Client: The target is cysteine dioxygenase from Variovorax sp.: MTTADIERMNERFAKLHLGVGKFAITLHHFTGPDVGDPHDHPYPFTTTILAGGYVEEVWRRGKDGWSSRLVHREVGSSHRVGASSIHRIVALPQGECVTSVVWHAEGARRREPRFYRLRRGVMQSRRWDEPRFRKMPPRP

The starting antibody Fv, numbered sequentially along each chain, is: VH: EVQLQESGAELMKPGASVKISCKATGYSITTYSMEWIKQRPGHSLEWIGEINVFLGLTYYNEKVKGKVTFTADASSNTAYMQLSSLTSEDSAVYYCARGGGSLDYWGQGTTLTVSS VL: DIELTQSPATLSVTPGDSVSLSCRASQSILDLLHWYQQKSHESPRLLIKYASELLSGIPSRFSGSGSGTDFTLSINSVETEDFGVYFCQQNLNRPRTFGGGTKLDIK

Structure prediction before any mutation:
């Protein structure tokens, strides 16, 4: 049995959910960079670039604070993204990008995704479903 | 090994049309965009536009609006650029290049000469 | 359109000299700046992608740096095979644009 469902996330991003028998994949179609802040995800996933490609900002917390780097994801590449990885798509060199996404949810605990922003040297975050940013807690 | 082979040199009269081909080997033209670049003698490189076969999209430099048409044939793994209403300003070397990011593979160039 | 300004237009050197070629963008292009070499009667050849990533097979005497608006291609100890024209190119926005080129000539 084959199923297909399109979920429009915003004017620049759509998901196509495909089921074939007991298997499921999601295609992501981007037509612009992320408009929102850097974010993480509910589960880890593997993504494969099928067309276009994108450039992402990847954030990390080091001993001297928060920093970011640019990572270029080109056609034909595949990579695993941890659920707590913080990133934001900042450019689409070909104007559009199509990826396949395989979520690694089996046996994994769902976490609530968050948005992040750096303000005057202080990282703030909010849950995806909450309106207010709050100062992040100190490192444990 | 990735290679791009363009069609041979063209000598054309003003007002004519020409179709330049770019045959790809070593990869599928459905996985990377194909970009086209013009170089007149003594001038820099000028981006003409690109075709993305997978997405079914073409993009043209505004400077060539109405002069250039891109097509592709996936079964022959070949991209095409058609130039219409030729003038002496169209005399140049034309390159196809594999895109999607940087231009990592280039055709050998097709010299187009437009003279009366 | 994003303009790329290369300087100098011509650079005359003796083999063994070290040189730097400049490319300046009219607005930030992140690191989406690529460098090409074109020798006489040849197609351009990609040397460096994303400002600083040296392609396989390109000699280590070539390096690239910069981000945002200011970019540099450096050649440490120029060899006779390095003479030709160097172009920078951005692909952040359409139309894709190239710099005017820097000609590296023998003194």
């Amino acid at each position: 049995m084959t199923t297909a469902d399109i979920e429009r996330m915003n004017e620049r991003f759509a998901k196509l959910h495909l089921g074939v028998g007991k298997f499921a994949i999601t295609l992501h179609h981007f037509t612009g960079p992320d408009v929102g802040d850097p974010h993480d995800h509910p589960y880890p996933f593997t993504t494969t670039i099928l067309a276009g490609g994108y450039v992402e900002e990847v954030w990390r917390r080091g001993k001297d604070g928060w920093s970011s780097r640019l990572v270029h994801r080109e056609v034909g590449s595949s990579h695993r993204v941890g659920a707590s990885s913080i990133h934001r798509i900042v450019a689409l060199p070909q104007g559009e990008c199509v990826t396949s996404v395989v979520w690694h949810a089996e046996g994994a605990r769902r976490r609530e995704p968050r948005f992040y922003r750096l303000r005057r040297g202080v990282m703030q975050s909010r849950r995806w479903d909450e309106p207010r940013f709050r100062k992040m807690p100190p490192r444990p | 090994e990735v290679q791009l082979q363009e069609s041979g040199a063209e000598l054309m009269k003003p007002g004519a049309s020409v179709k330049i081909s770019c045959k790809a080997t070593g990869y599928s033209i459905t996985t990377y965009s194909m970009e086209w670049i013009k170089q007149r003698p003594g001038h820099s490189l000028e981006w003409i536009g690109e075709i993305n076969v997978f997405l079914g999209l073409t993009y043209y430099n505004e400077k060539v609006k109405g002069k250039v048409t891109f097509t592709a044939d996936a079964s022959s793994n070949t991209a095409y650029m058609q130039l219409s209403s030729l003038t002496s300003e169209d005399s140049a070397v034309y390159y196809c290049a594999r895109g999607g990011g940087s231009l990592d593979y280039w055709g050998q160039g097709t010299t187009l000469t437009v003279s009366s | 359109d994003i303009e790329l300004t290369q300087s100098p237009a011509t650079l005359s050197v003796t083999p063994g000299d070290s040189v730097s070629l400049s490319c300046r963008a009219s607005q930030s292009i992140l690191d989406l700046l690529h460098w090409y070499q074109q020798k006489s009667h040849e197609s351009p050849r990609l040397l460096i992608k994303y400002a600083s990533e040296l392609l396989s097979g390109i000699p280590s005497r070539f390096s690239g740096s910069g981000s945002g608006t200011d970019f540099t291609l450096s050649i440490n100890s120029v060899e006779t095979e390095d003479f030709g024209v160097y172009f920078c190119q951005q692909n952040l926005n359409r139309p894709r644009t190239f710099g005017g080129g820097t000609k590296l000539d023998i003194k």

Consultant: All structures and effects on binding here are computed predictions, not laboratory measurements.

Client: With H: and L: marking the heavy and light chains, and target residues unprefixed, what does H:L57R do?

Consultant: H:L57, in CDR-H2, rests against E96 in a target loop. With the edit, predicted affinity rises. The arginine forms a salt bridge with E96, probably suiting that carboxylate better than a hydrocarbon does. This mutant becomes the baseline.

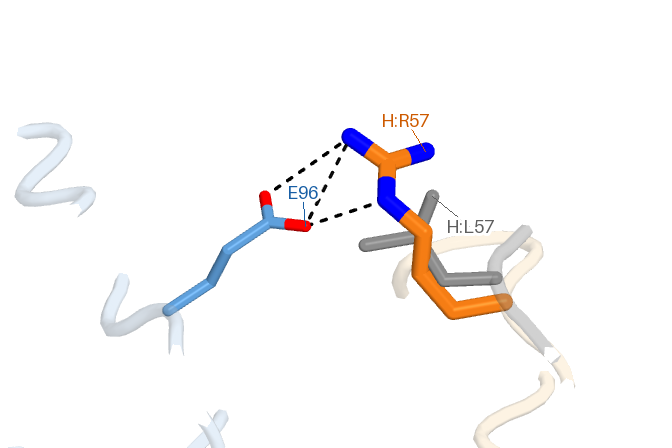
H:L57R beside E96, with the old side chain gray, the new one orange and target residues blue. In every panel, a dashed line is a polar contact in that particular model; the text counts only contacts that most of the models share.

Client: What about H:G101P + L:R94K?

Consultant: H:G101, in CDR-H3, only grazes Q94, while L:R94, in CDR-L3, lies against Q94 and hydrogen-bonds to its backbone. Predicted binding is improved. The lysine keeps the arginine's contacts, and the proline nestles against E74, P93 and Q94. Its ring may fill space and stiffen the loop, though neither edit is tested alone. Both join the baseline.

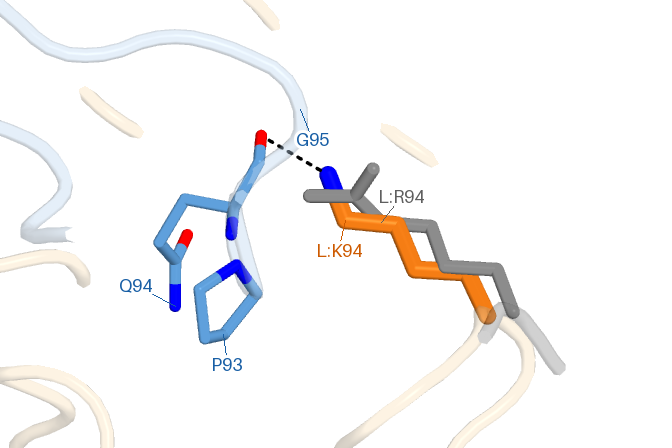
L:R94K with target P93, Q94 and G95.

Client: And H:F54L + L:Y50S?

Consultant: H:F54, in CDR-H2, covers the nonpolar strand residues L50, A51 and V98 of the target. L:Y50, in CDR-L2, leans on H72 and E74 and hydrogen-bonds to E74. Predicted affinity falls sharply. The leucine reaches only A51 and the serine only H72, and despite small gains elsewhere, H:P101 loses P93. Smaller side chains probably cannot cover what the rings do. The baseline stands.

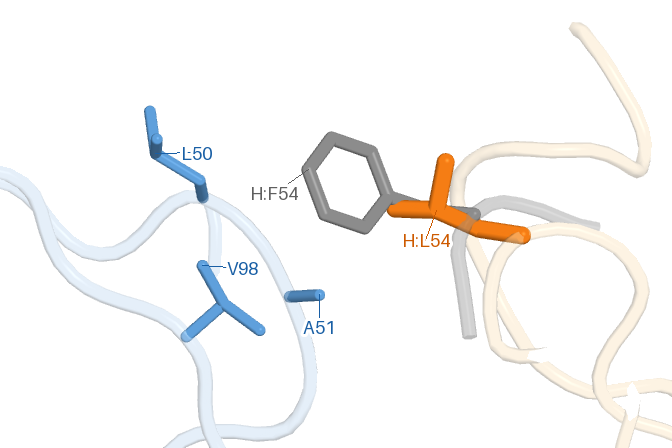
H:F54L with target L50, A51 and V98.

Client: How does H:S33K + H:E35L fare?

Consultant: Both sit in CDR-H1, where the baseline's H:S33 brushes Q94 and H:E35 hydrogen-bonds to it. The predicted effect is strongly negative, and the pair is dropped. No reliable binding arrangement emerges, so the new contacts are unknown. Leucine cannot supply that hydrogen bond, and lysine may crowd the site.

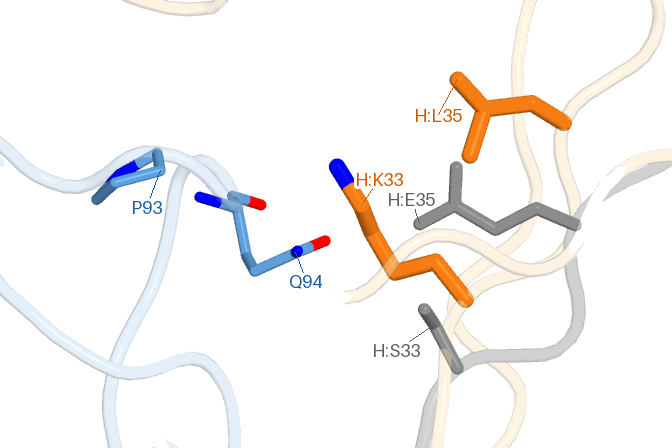
H:S33K + H:E35L near target P93 and Q94.

Client: What happens with H:F54G + H:R57E?

Consultant: H:F54 covers the nonpolar patch, and H:R57 pairs with E96. Predicted binding is greatly reduced. Glycine makes no lasting contact, and glutamate puts a negative charge beside E96. Lost packing and repulsion plausibly both contribute, and neither edit is kept.

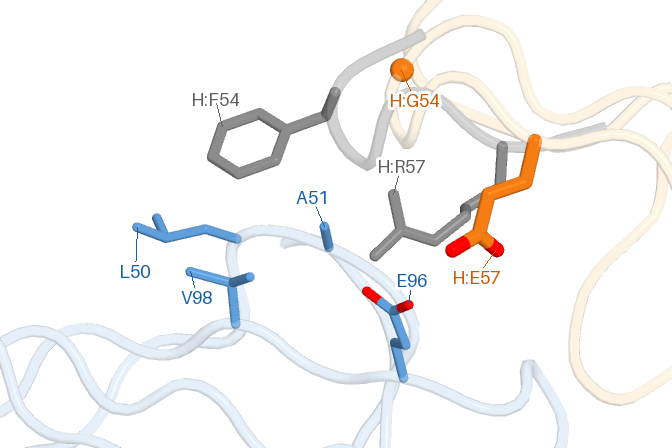
H:F54G + H:R57E with target L50, A51, E96 and V98.

Client: And H:Y32N + H:G100A?

Consultant: H:Y32, in CDR-H1, lies against V75 and hydrogen-bonds to its backbone. H:G100, in CDR-H3, bonds to V75 backbone to backbone. Predicted binding is essentially unchanged. The asparagine has no stable contact and the alanine just skims E74, which suggests the V75 contacts are dispensable here. The baseline stays.

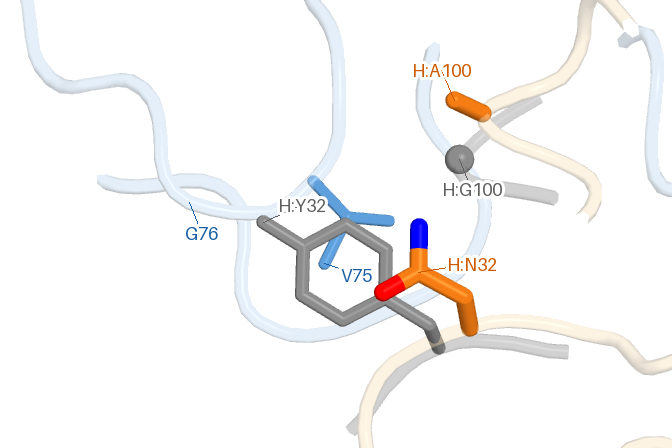
H:Y32N + H:G100A near target V75 and G76.

Client: What does H:S102H + L:D31Y do?

Consultant: H:S102, in CDR-H3, hydrogen-bonds to E74. L:D31, in CDR-L1, touches and hydrogen-bonds to H72 on a target strand. Predicted affinity falls steeply, so the mutant is set aside. Its placement is too uncertain to read contacts from, but bulky rings may not fit where these short polar side chains do.

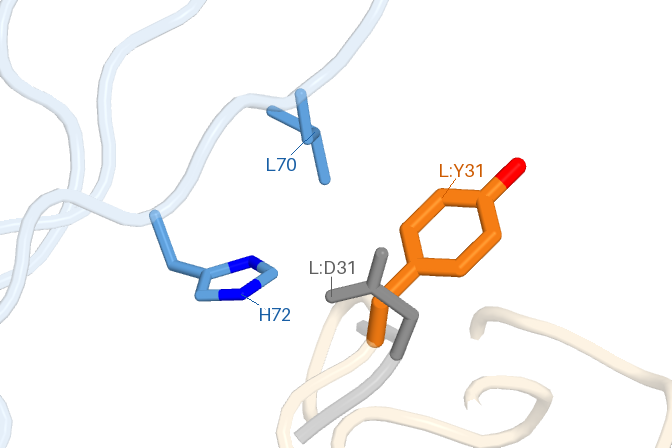
L:D31Y with target L70 and H72.

Client: How about H:T31S + H:F54L?

Consultant: H:T31, in CDR-H1, lightly touches L50, A51 and V75, sharing the patch with H:F54. The predicted effect is negative, and the baseline holds. The serine only brushes V75, and the leucine again keeps A51 while losing L50 and V98. Thinner nonpolar cover is the likely cause, though H:F54L is never tested by itself.

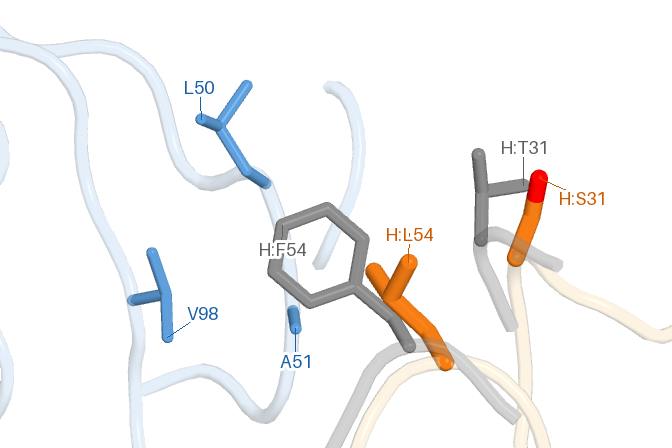
H:T31S + H:F54L with target L50, A51 and V98.

Client: And L:Y50H alone?

Consultant: The tyrosine sits against H72 and E74, hydrogen-bonding to the latter. Predicted affinity holds about level. Histidine still contacts both, with its hydrogen bond now going to H72. A different polar ring apparently serves as well, but the baseline keeps tyrosine.

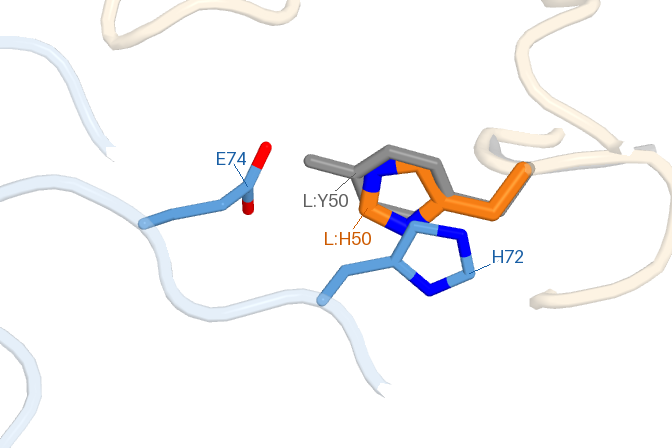
L:Y50H with target H72 and E74.

Client: What about L:D31E + L:Y50V?

Consultant: L:D31 bonds to H72, and L:Y50 spans H72 and E74. Here predicted binding is severely reduced, and both edits are discarded. The complex has no trustworthy geometry. Glutamate keeps the charge but may be too long, while valine offers neither a ring nor a polar group.

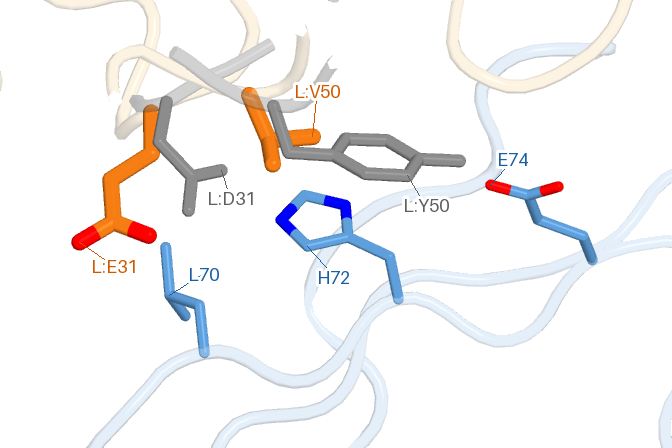
L:D31E + L:Y50V near target L70, H72 and E74.

Client: What comes of L:L92F + L:R96L?

Consultant: In CDR-L3, L:L92 is in faint contact with A91, and L:R96 hydrogen-bonds to the backbone of P93. The predicted effect is positive, making this the baseline. Neither new side chain touches the target consistently, although H:S102 gains a backbone hydrogen bond to E74. The loops may settle differently, but the contacts do not clearly explain the gain.

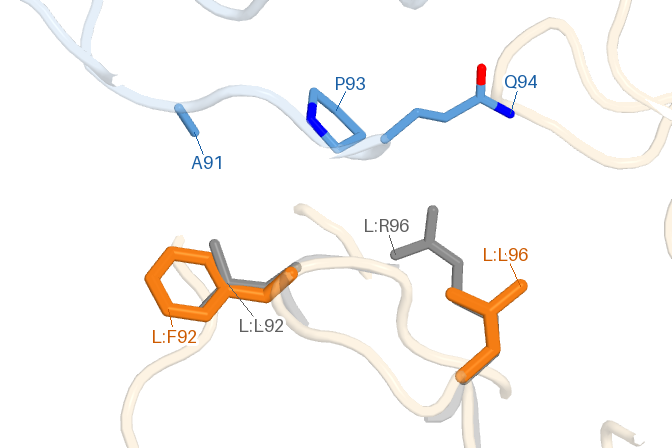
L:L92F + L:R96L near target A91, P93 and Q94.

Client: And H:R57L + H:G100Q?

Consultant: H:R57 makes the salt bridge to E96, and H:G100 the backbone bond to V75. Predicted affinity falls, so the baseline stays. The glutamine preserves that bond and meets E74, but the leucine hardly reaches E96. H:L55 and H:Y59 also lose their E96 contacts, and H:Y32 its bond to V75. Given the first mutant, the missing salt bridge probably matters.

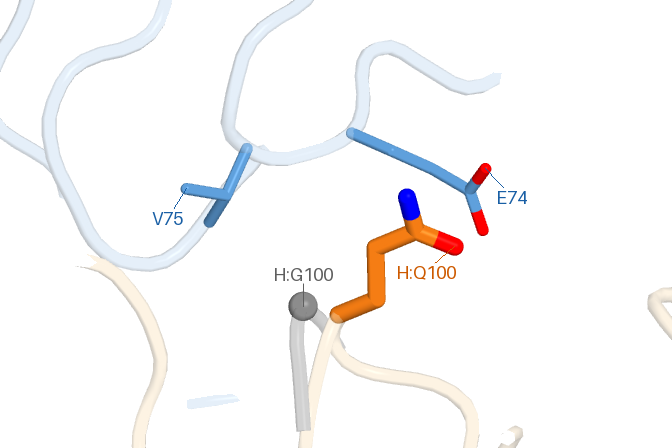
H:G100Q with target E74 and V75.

Client: How does H:S102L + L:K49Y do?

Consultant: Both positions face E74. H:S102 hydrogen-bonds through side chain and backbone, and the framework residue L:K49 forms a salt bridge. The predicted effect is heavily negative. Leucine merely rests against E74, and tyrosine makes no persistent contact. New CDR-L3 packing on A91 and P93 seemingly cannot offset stripping these polar partners from the carboxylate. The pair is not kept.

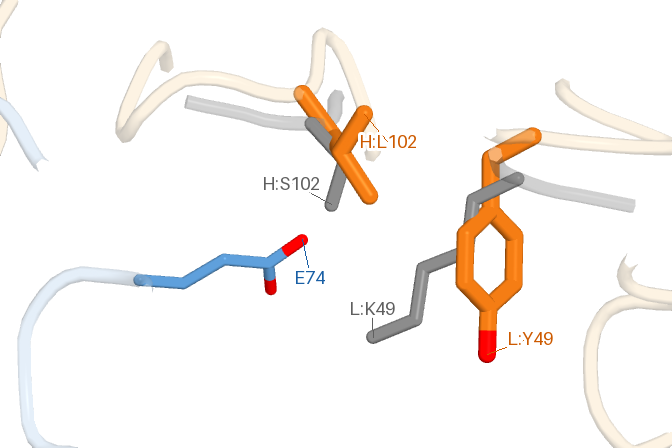
H:S102L + L:K49Y with target E74.

Client: And H:G100P + L:Y50G?

Consultant: H:G100 bonds to the V75 backbone, while L:Y50 contacts H72 and E74. Predicted affinity falls a long way, leaving the baseline in place. No dependable pose is found. Proline may distort CDR-H3, and glycine removes the ring at L:50, whose loss also accompanies earlier large drops.

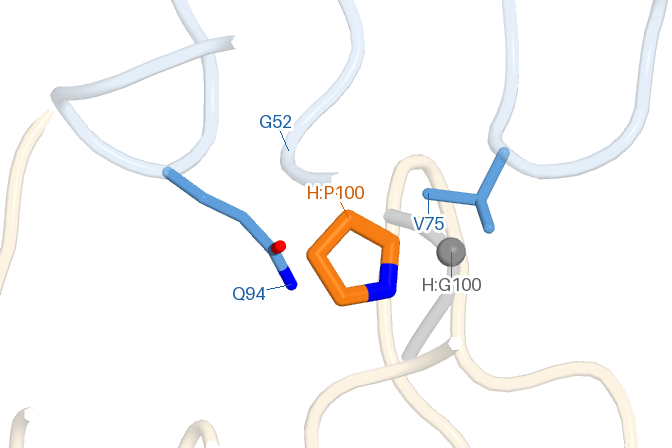
H:G100P, laid onto the earlier design's pose, with target G52, V75 and Q94.

Client: Which design is best overall?

Consultant: The one carrying H:L57R + H:G101P + L:L92F + L:R94K + L:R96L. Its predicted binding is greatly improved over the start, and its interface is modelled with confidence: VH: EVQLQESGAELMKPGASVKISCKATGYSITTYSMEWIKQRPGHSLEWIGEINVFLGRTYYNEKVKGKVTFTADASSNTAYMQLSSLTSEDSAVYYCARGGPSLDYWGQGTTLTVSS VL: DIELTQSPATLSVTPGDSVSLSCRASQSILDLLHWYQQKSHESPRLLIKYASELLSGIPSRFSGSGSGTDFTLSINSVETEDFGVYFCQQNFNKPLTFGGGTKLDIK

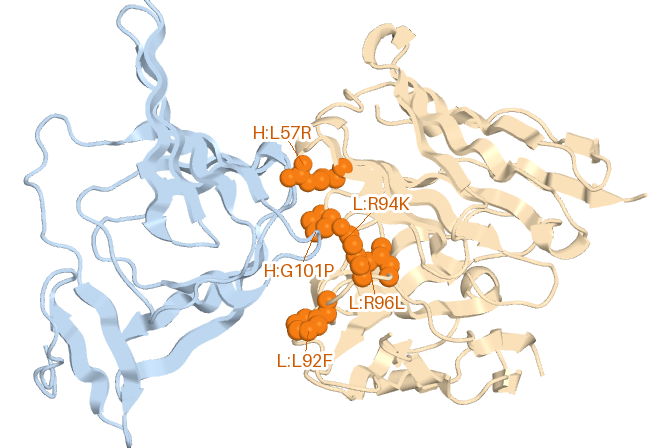
The final complex, with the target pale blue, the binder pale orange and side chains that differ from the start as orange spheres.

Client: So what does this target want from a binder?

Consultant: The predictions favor positive charge facing its glutamates: H:R57 at E96 and L:K49 at E74, the latter joined by a small hydrogen-bonding H:S102. They favor a broad aromatic, H:F54, over the L50, A51 and V98 patch, and a polar ring, tyrosine or histidine, at L:50 across H72 and E74. Short L:D31 suits H72. Around Q94, the best design has polar H:S33, H:E35 and L:K94, with H:P101 packed alongside. The V75 contacts and the arginine at L:96 appear less important.

The predictions argue against an acid beside E96, shrinking the rings at H:54 or L:50, removing the polar partners of E74 or Q94, and adding bulk at H:33, H:102 or L:31. Most of these preferences come from paired edits, so each position's share remains uncertain.